# Mutating a minibinder against Christiangramia dihydroorotase

The target was dihydroorotase from Christiangramia.

Target sequence: MKTILSLLFGFFISISAHAQEIPEVVVGETLEIGEAQQYGYAQIKLPPSNFILKQVGMLNFNDLKGTQVVVSKIKPSGNDEKTVILKRKDGKKFFGKFPFIKASYPKALVSGELNKV

Starting binder sequence: SPFDVIEYVIDNEMESEEPDDFKESVKKFIKENDLEGIYELVDYTVDVYKDVVGDDSDDEYYKRVLKEYKKFKKLVEKLLNQ

Backbone model:
């Protein structure tokens, strides 16, 4: 009884403090587009679905994953959320047509839609 | 037709070079008679370029580009509501 209680007590001691890890983002920083959520990107704001279908013939989120992007501009909001303006690192346009897209930060980092590199 | 007005505006009143790919996309929607698709595209484009420009008065090129997109968006809104 005592030995089992000691193991359970040790098992339930959790780290009493977790530092909130919200990495800064700066203009000129390189990020990488990561996994979409179940129904696509929610924190990266893509063009309308019917436009994407006309350009590439299908909604294909795999082509975005792994794209390196550069933070061109940061627009702060009043609650620690920011809008980041992104360009492709290779100088090409998103879907061949858009030089810029935007995303919510840190929400896109937390969701895995954007990653630090 | 509303599409003739749209085609005239993109060919004659959007003089900045940045929208050239946008115009090509609009022409695809014209071929399909998709006025709502044109609206959705320019609405998205205005939303992005508002944040590209921000409050910085030194960004004269993108200010002109945004002004062209906003004017085009207003035209498409008017045509949708006639």
């Amino acid at each position: 009884m005592k030995t089992i209680l000691s193991l359970l007590f040790g098992f339930f001691i959790s780290i009493s403090a977790h530092a909130q890890e919200i990495p800064e983002v700066v203009v000129g920083e390189t990020l990488e587009i990561g996994e979409a959520q179940q129904y696509g990107y929610a924190q990266i704001k893509l063009p309308p679905s019917n436009f994407i279908l006309k350009q590439v013939g299908m909604l294909n989120f795999n082509d975005l994953k792994g794209t390196q992007v550069v933070v061109s501009k940061i627009k702060p909001s009043g609650n620690d959320e920011k809008t980041v303006i992104l360009k492709r690192k290779d100088g090409k346009k998103f879907f061949g047509k858009f030089p810029f897209i935007k995303a919510s930060y840190p929400k896109a980092l937390v969701s895995g839609e954007l990653n630090k590199v | 037709s509303p599409f003739d007005v749209i085609e005239y505006v993109i060919d004659n009143e959007m003089e900045s070079e940045e929208p050239d790919d946008f115009k090509e996309s609009v022409k695809k929607f014209i071929k399909e008679n998709d006025l709502e698709g044109i609206y959705e595209l320019v609405d998205y484009t205005v939303d992005v370029y508002k944040d590209v420009v921000g409050d910085d008065s030194d960004d004269e090129y993108y200010k002109r580009v945004l002004k062209e997109y906003k004017k085009f968006k207003k035209l498409v809104e008017k045509l949708l509501n006639q």

All structures and changes in binding described here were predicted by computer, and none was measured.

## Y44F and Y62D

The binder mutations Y44F and Y62D were together disfavored by the calculation. In helix 3, Tyr44 had lain against target residues Lys45, Leu46, Pro47, Pro48 and Phe98 and hydrogen-bonded to the Lys45 backbone. Phenylalanine kept the packing but, lacking a hydroxyl, lost the bond. In helix 4, Asp62 gave up the tyrosine's contact with target Phe100. Either loss could have outweighed a new hydrogen bond from binder Asp34 to target Asn50. The starting sequence remained the working design.

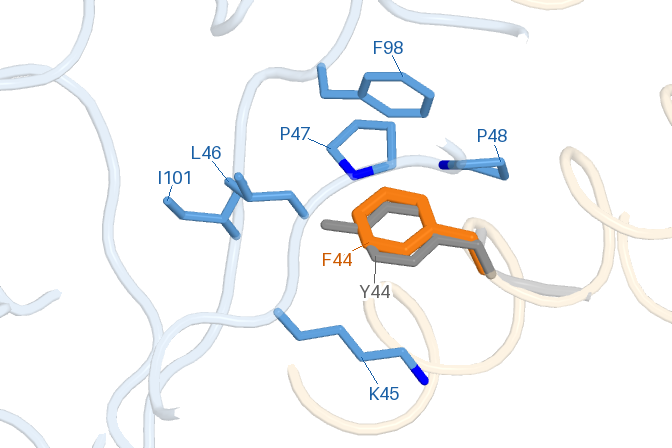
Y44F beside target Lys45 to Pro48 and Phe98, with the old side chain gray, the new one orange and target residues blue. Dashes in these pictures mark polar contacts in a single prediction; the discussion ignores those that don't recur across predictions.

## D21E and Y44I

Combining D21E with Y44I was strongly disfavored, and the binder could no longer be placed reliably. Its Asp21, in helix 2, had formed a salt bridge with target Lys93 and touched Lys97. Glutamate preserves that charge, whereas isoleucine has neither tyrosine's ring nor its hydroxyl, making Y44I the likelier cause.

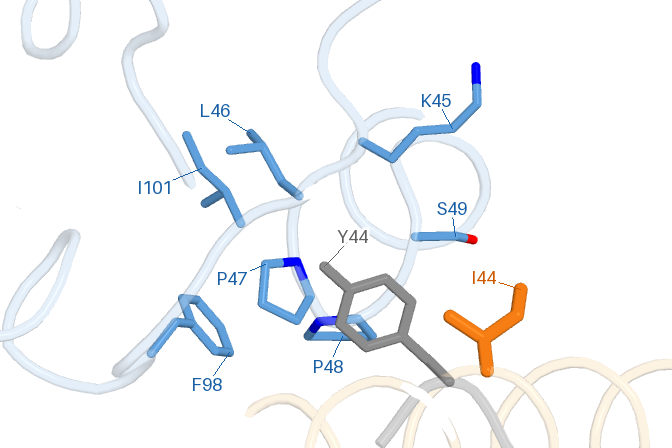
Y44I among target Lys45 to Ser49, Phe98 and Ile101.

## L41E

On its own, L41E was disfavored. Leu41 in binder helix 3 had rested on target Phe51 and Phe98, but glutamate reached only Phe51. Helix 2 also lost its salt bridges from Asp21 and Glu24 to target Lys93 and Lys97, along with Ser25's contact with Phe51. A carboxylate is costly to bury against aromatic rings, which probably unsettled this part of the interface.

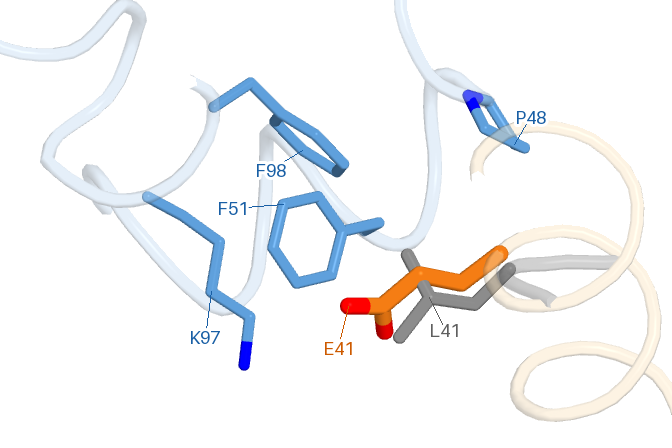
L41E near target Pro48, Phe51, Lys97 and Phe98.

## Y44R and D51R

The calculation weighed heavily against Y44R with D51R and found no dependable binding arrangement. Asp51 in binder helix 3 had touched target Ile85 and paired with Lys75 and Lys102, which would be expected to repel arginine. The other arginine replaced an aromatic ring on a largely nonpolar patch. Either mutation might have been enough.

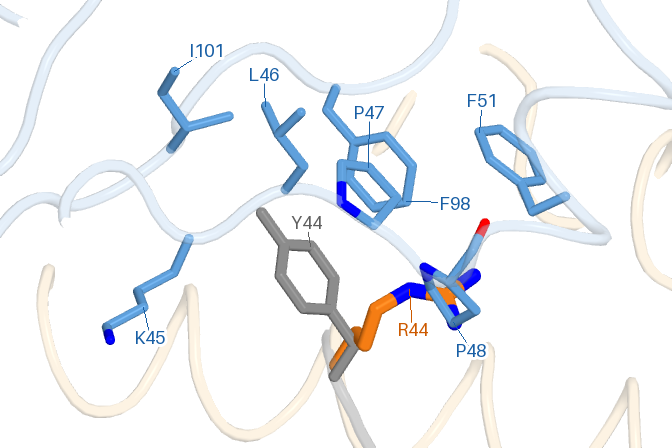
Y44R, laid onto the earlier design's pose, near target Lys45 to Pro48 and Phe98.

## D21E and S25D

The mutant carrying D21E and S25D was disfavored. In binder helix 2, Glu21 kept the salt bridge to target Lys93 but left Lys97. Asp25 touched target Phe51 as serine had, and paired with Lys97, while binder Glu24 lost its own bridge to that lysine. The added acid apparently just took over a partner, at the cost of placing charge beside an aromatic ring.

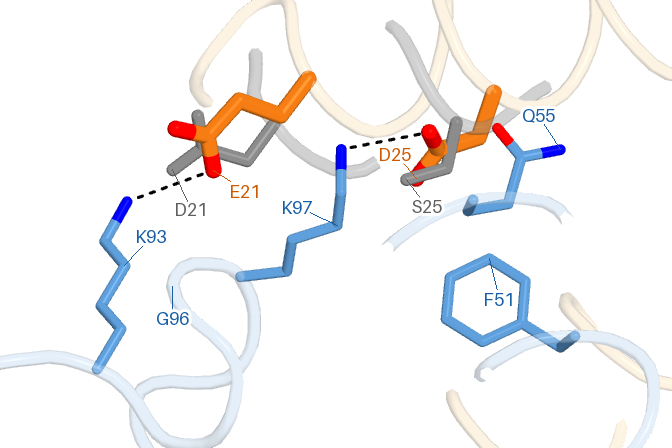
S25D and D21E with target Phe51, Gln55, Lys93 and Lys97.

## D21E

D21E alone left the calculation essentially indifferent, so the working design was unchanged. The longer acid retained the salt bridge with target Lys93 and the contact with Lys97, and binder Glu18 settled against target Pro99. This tolerance suggested that Y44I and S25D had caused the losses when each was paired with D21E.

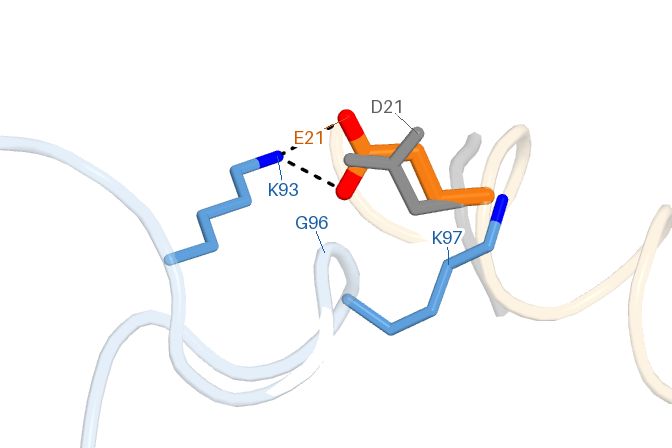
D21E beside target Lys93, Gly96 and Lys97.

## E32Q and Y44L

Together, E32Q and Y44L were strongly disfavored, leaving the binder's placement uncertain. Glutamine removed the charge with which Glu32, in helix 2, had paired with target Lys54. Leucine kept position 44 hydrophobic but offered no flat ring or hydrogen bond. The resemblance to the Y44I mutant pointed toward the missing tyrosine.

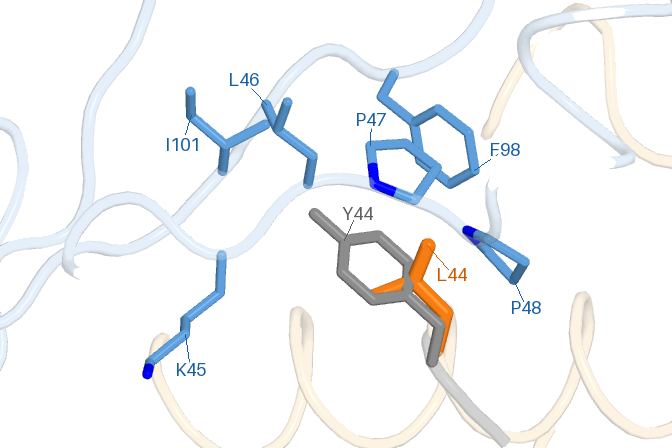
Y44L, superposed on the earlier design's pose, beside target Lys45 to Pro48 and Phe98.

## E18W, V48L and G54E

The triple mutant E18W, V48L and G54E was neither favored nor disfavored, and was set aside. In helix 3, Leu48 extended valine's contact with target Phe100 to Phe98, Ile101 and Lys102. The loop residue Gly54 had only grazed target Lys73, whereas Glu54 formed a salt bridge with Lys75. However, binder Val53 lost its backbone hydrogen bond to Lys73, and Trp18 found no stable partner where glutamate had brushed target Pro99 and Phe100. Gains and losses may have cancelled.

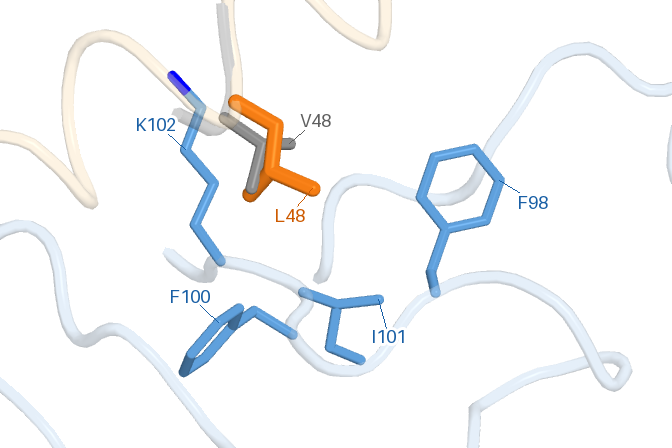
V48L against target Phe98, Phe100, Ile101 and Lys102.

## E40I and D47Q

The calculation disfavored E40I with D47Q, both in helix 3. The binder shifted, and Ile40 met target Phe51 in place of glutamate's partner, Pro48. Neutral Gln47 hardly reached target Lys102, with which aspartate had formed a salt bridge. In helix 2, Asp21 and Glu24 lost their original bridges, Glu24 switching to target Lys93. Both the lost charge pairing and the displacement may have contributed.

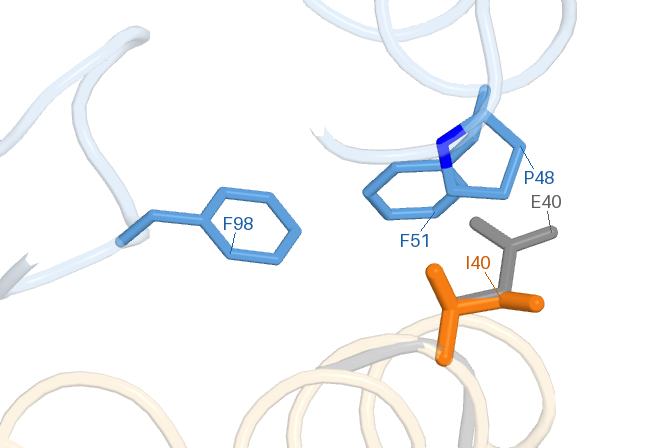
E40I near target Pro48, Phe51 and Phe98, with the old binder laid onto the new pose.

## E18R, E40Y and Y44L

E18R, E40Y and Y44L were sharply disfavored as a set, and no trustworthy complex emerged. Arginine reversed a charge at the binder's margin near target Pro99, and Tyr40 added bulk where glutamate had touched target Pro48. Their effects could not be separated, but replacing the ring at position 44 had again accompanied a severe loss.

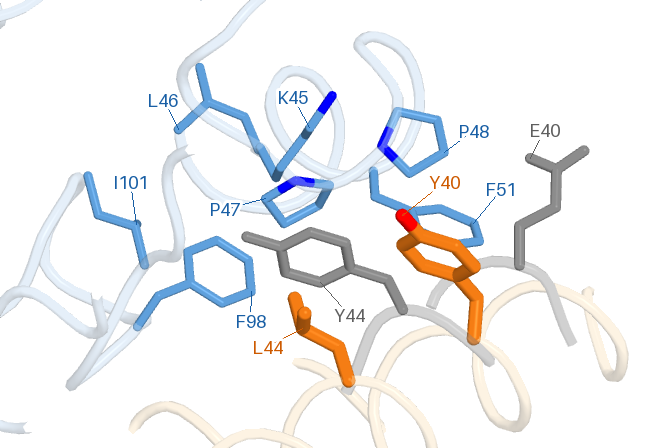
Y44L and E40Y near target Lys45 to Pro48, Phe51 and Phe98.

## Y49L and D51L

The helix 3 pair Y49L and D51L was also strongly disfavored, with the binding geometry left unresolved. Binder Tyr49 had packed against target Phe100, a contact that the smaller leucine might not reproduce. Leu51 could not replace aspartate's salt bridges to target Lys75 and Lys102. Aromatic packing, charge pairing or both may have been needed.

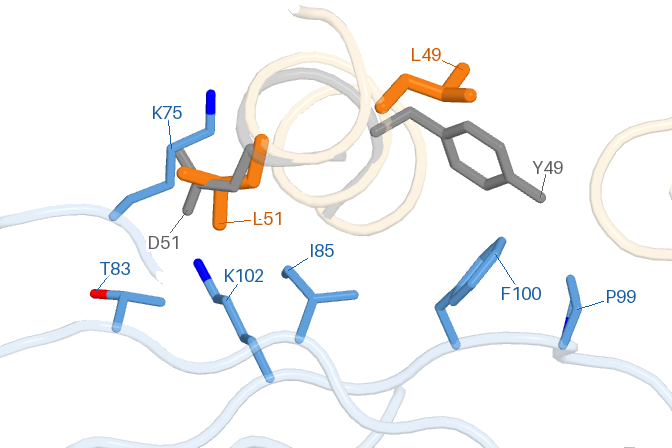
D51L and Y49L near target Lys75, Ile85, Phe100 and Lys102.

## E32Q and L41F

E32Q with L41F was favored by the calculation and became the working design. Binder Phe41 touched target Phe51 and Phe98 as leucine had, perhaps fitting their rings better. Gln32 still lay against target Lys54 without the salt bridge, which was evidently dispensable here. Binder Ser25 left Phe51 and hydrogen-bonded to target Gln55 and Lys97, while binder Lys28 packed against Gln55. Neither mutation was tested alone, so the credit remained shared.

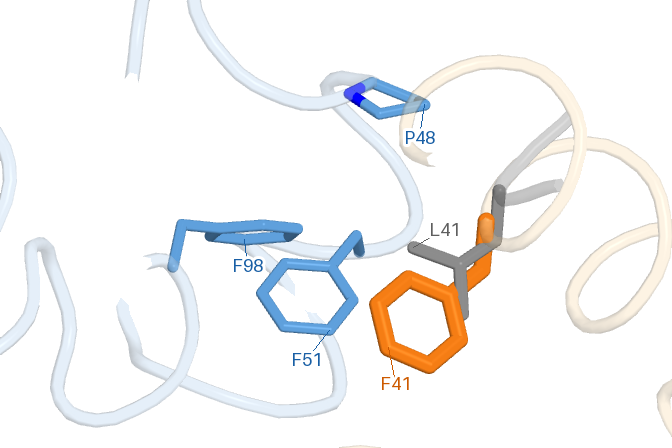
L41F beside target Pro48, Phe51 and Phe98.

## S25Q, F41I and V52F

Against the new working design, S25Q, F41I and V52F were collectively disfavored. Binder Gln25 exchanged serine's hydrogen bonds for contact with target Phe51, and Ile41 kept Phe51 but traded Phe98 for Pro48. In helix 3, Phe52 retained valine's backbone bond to target Lys73 and contact with Phe100, adding Ile85 and Lys87. Binder Pro19 moved onto target Phe51, Lys97 and Phe98, but Asp21 and Glu24 lost their salt bridges. The extra packing apparently failed to repay helix 2's lost polar contacts.

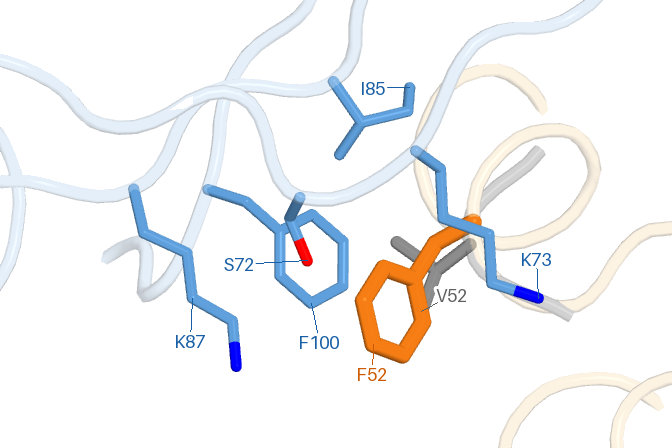
V52F among target Lys73, Ile85, Lys87 and Phe100.

## P19A

The calculation favored P19A, which was added to the working design. Neither proline nor alanine at this helix 2 position made lasting contact with the target. Binder Ser25 gained a further hydrogen bond to target Gln55, while Gln32 lost touch with target Lys54. These contacts did not clearly explain the gain, though removing proline's backbone constraint may have let the helix settle differently.

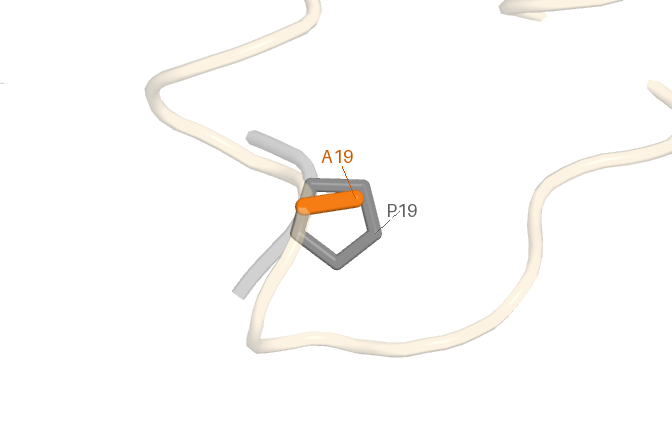
P19A, with no target residue close enough to be drawn.

## Y49Q and D51E

Introducing Y49Q and D51E was heavily disfavored. Binder Glu51 preserved the salt bridges to target Lys75 and Lys102 and touched Ile85. Gln49, however, lost tyrosine's contact with target Phe100, as did the unchanged binder Tyr62, and binder Asp47 lost a bridge to target Lys45. Disrupted packing around Phe100 seemed the likelier cause, although the longer acid could have contributed.

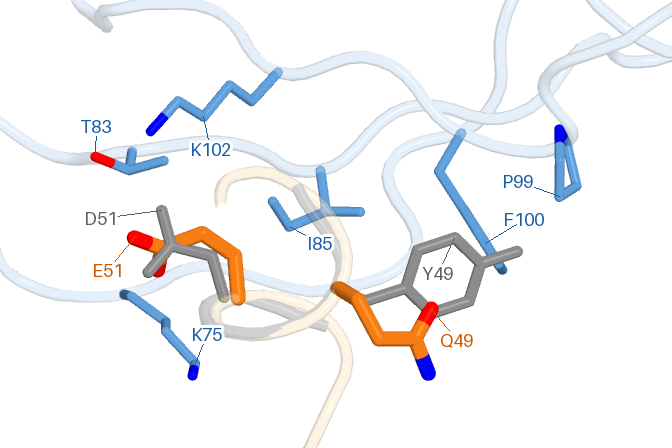
D51E and Y49Q near target Lys75, Ile85, Phe100 and Lys102.

## F22W, K28H and F41I

The combination of F22W, K28H and F41I was favored and carried forward. In binder helix 2, Trp22 reached target Phe98, where phenylalanine had made no consistent contact. His28 stayed against target Gln55 while removing a lysine that had sat near the like-charged target Lys97. Ile41 again traded Phe98 for Pro48, but this time tryptophan covered the vacated ring, which may explain the different outcome. Binder Asp21 gained a backbone hydrogen bond to Lys97, and Ser25 swapped its bond to that lysine for contact with target Phe51. No mutation's share was isolated.

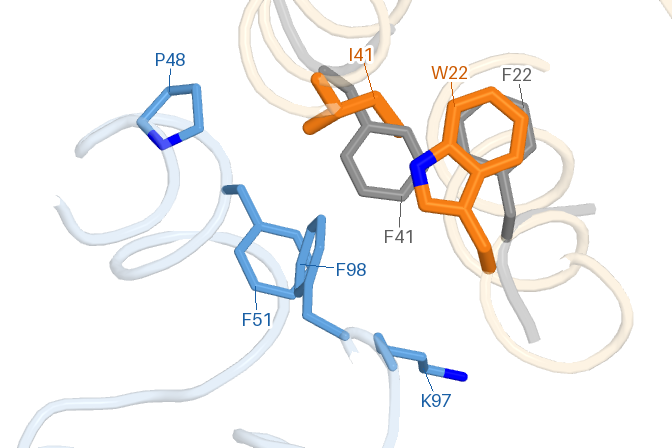
F41I and F22W with target Pro48, Phe51, Lys97 and Phe98.

## The resulting design

The best design carried P19A, F22W, K28H, E32Q and L41I relative to the start. The calculation favored it by a large margin over the starting binder and modelled its interface with confidence.

Final binder sequence: SPFDVIEYVIDNEMESEEADDWKESVKHFIKQNDLEGIYEIVDYTVDVYKDVVGDDSDDEYYKRVLKEYKKFKKLVEKLLNQ

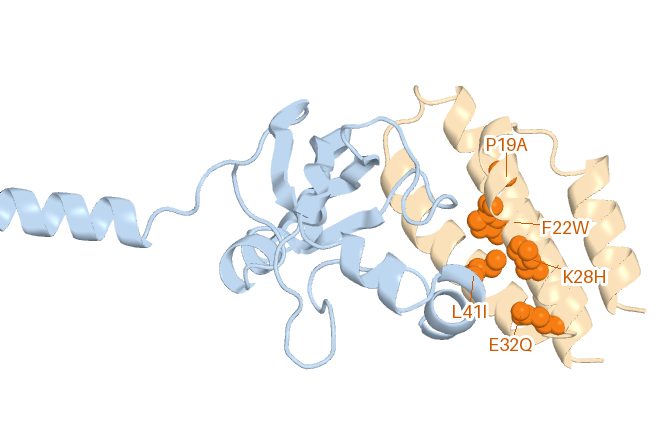
The final complex, with the target pale blue, the binder pale orange and side chains differing from the start as orange spheres.

## What the target wanted from a binder

The predictions favored a hydrophobic center carried mainly by binder helix 3. Tyr44 covered target Lys45 to Pro48 and Phe98, and every mutant replacing it was disfavored, least severely when a ring remained, though all carried other mutations. Position 41 suited a nonpolar side chain against target Phe51, with Phe98 covered either from there or by Trp22. Binder Val48, Tyr49, Val52 and Tyr62 surrounded target Phe100, and the tyrosines appeared worth keeping.

Around this center, the predictions favored acids at binder positions 21, 47 and 51, facing target Lys93, Lys45, Lys75 and Lys102. Helix 2 did best with alanine at 19, a small hydrogen-bonding serine at 25 and histidine at 28 beside target Gln55.

The changes to avoid, by the same predictions, were an acid at 41 or 25, loss of the rings at 44 and 49, and probably removal or reversal of the charge at 51. Added contacts did not reliably improve predicted binding when existing hydrogen bonds or salt bridges were lost along the way.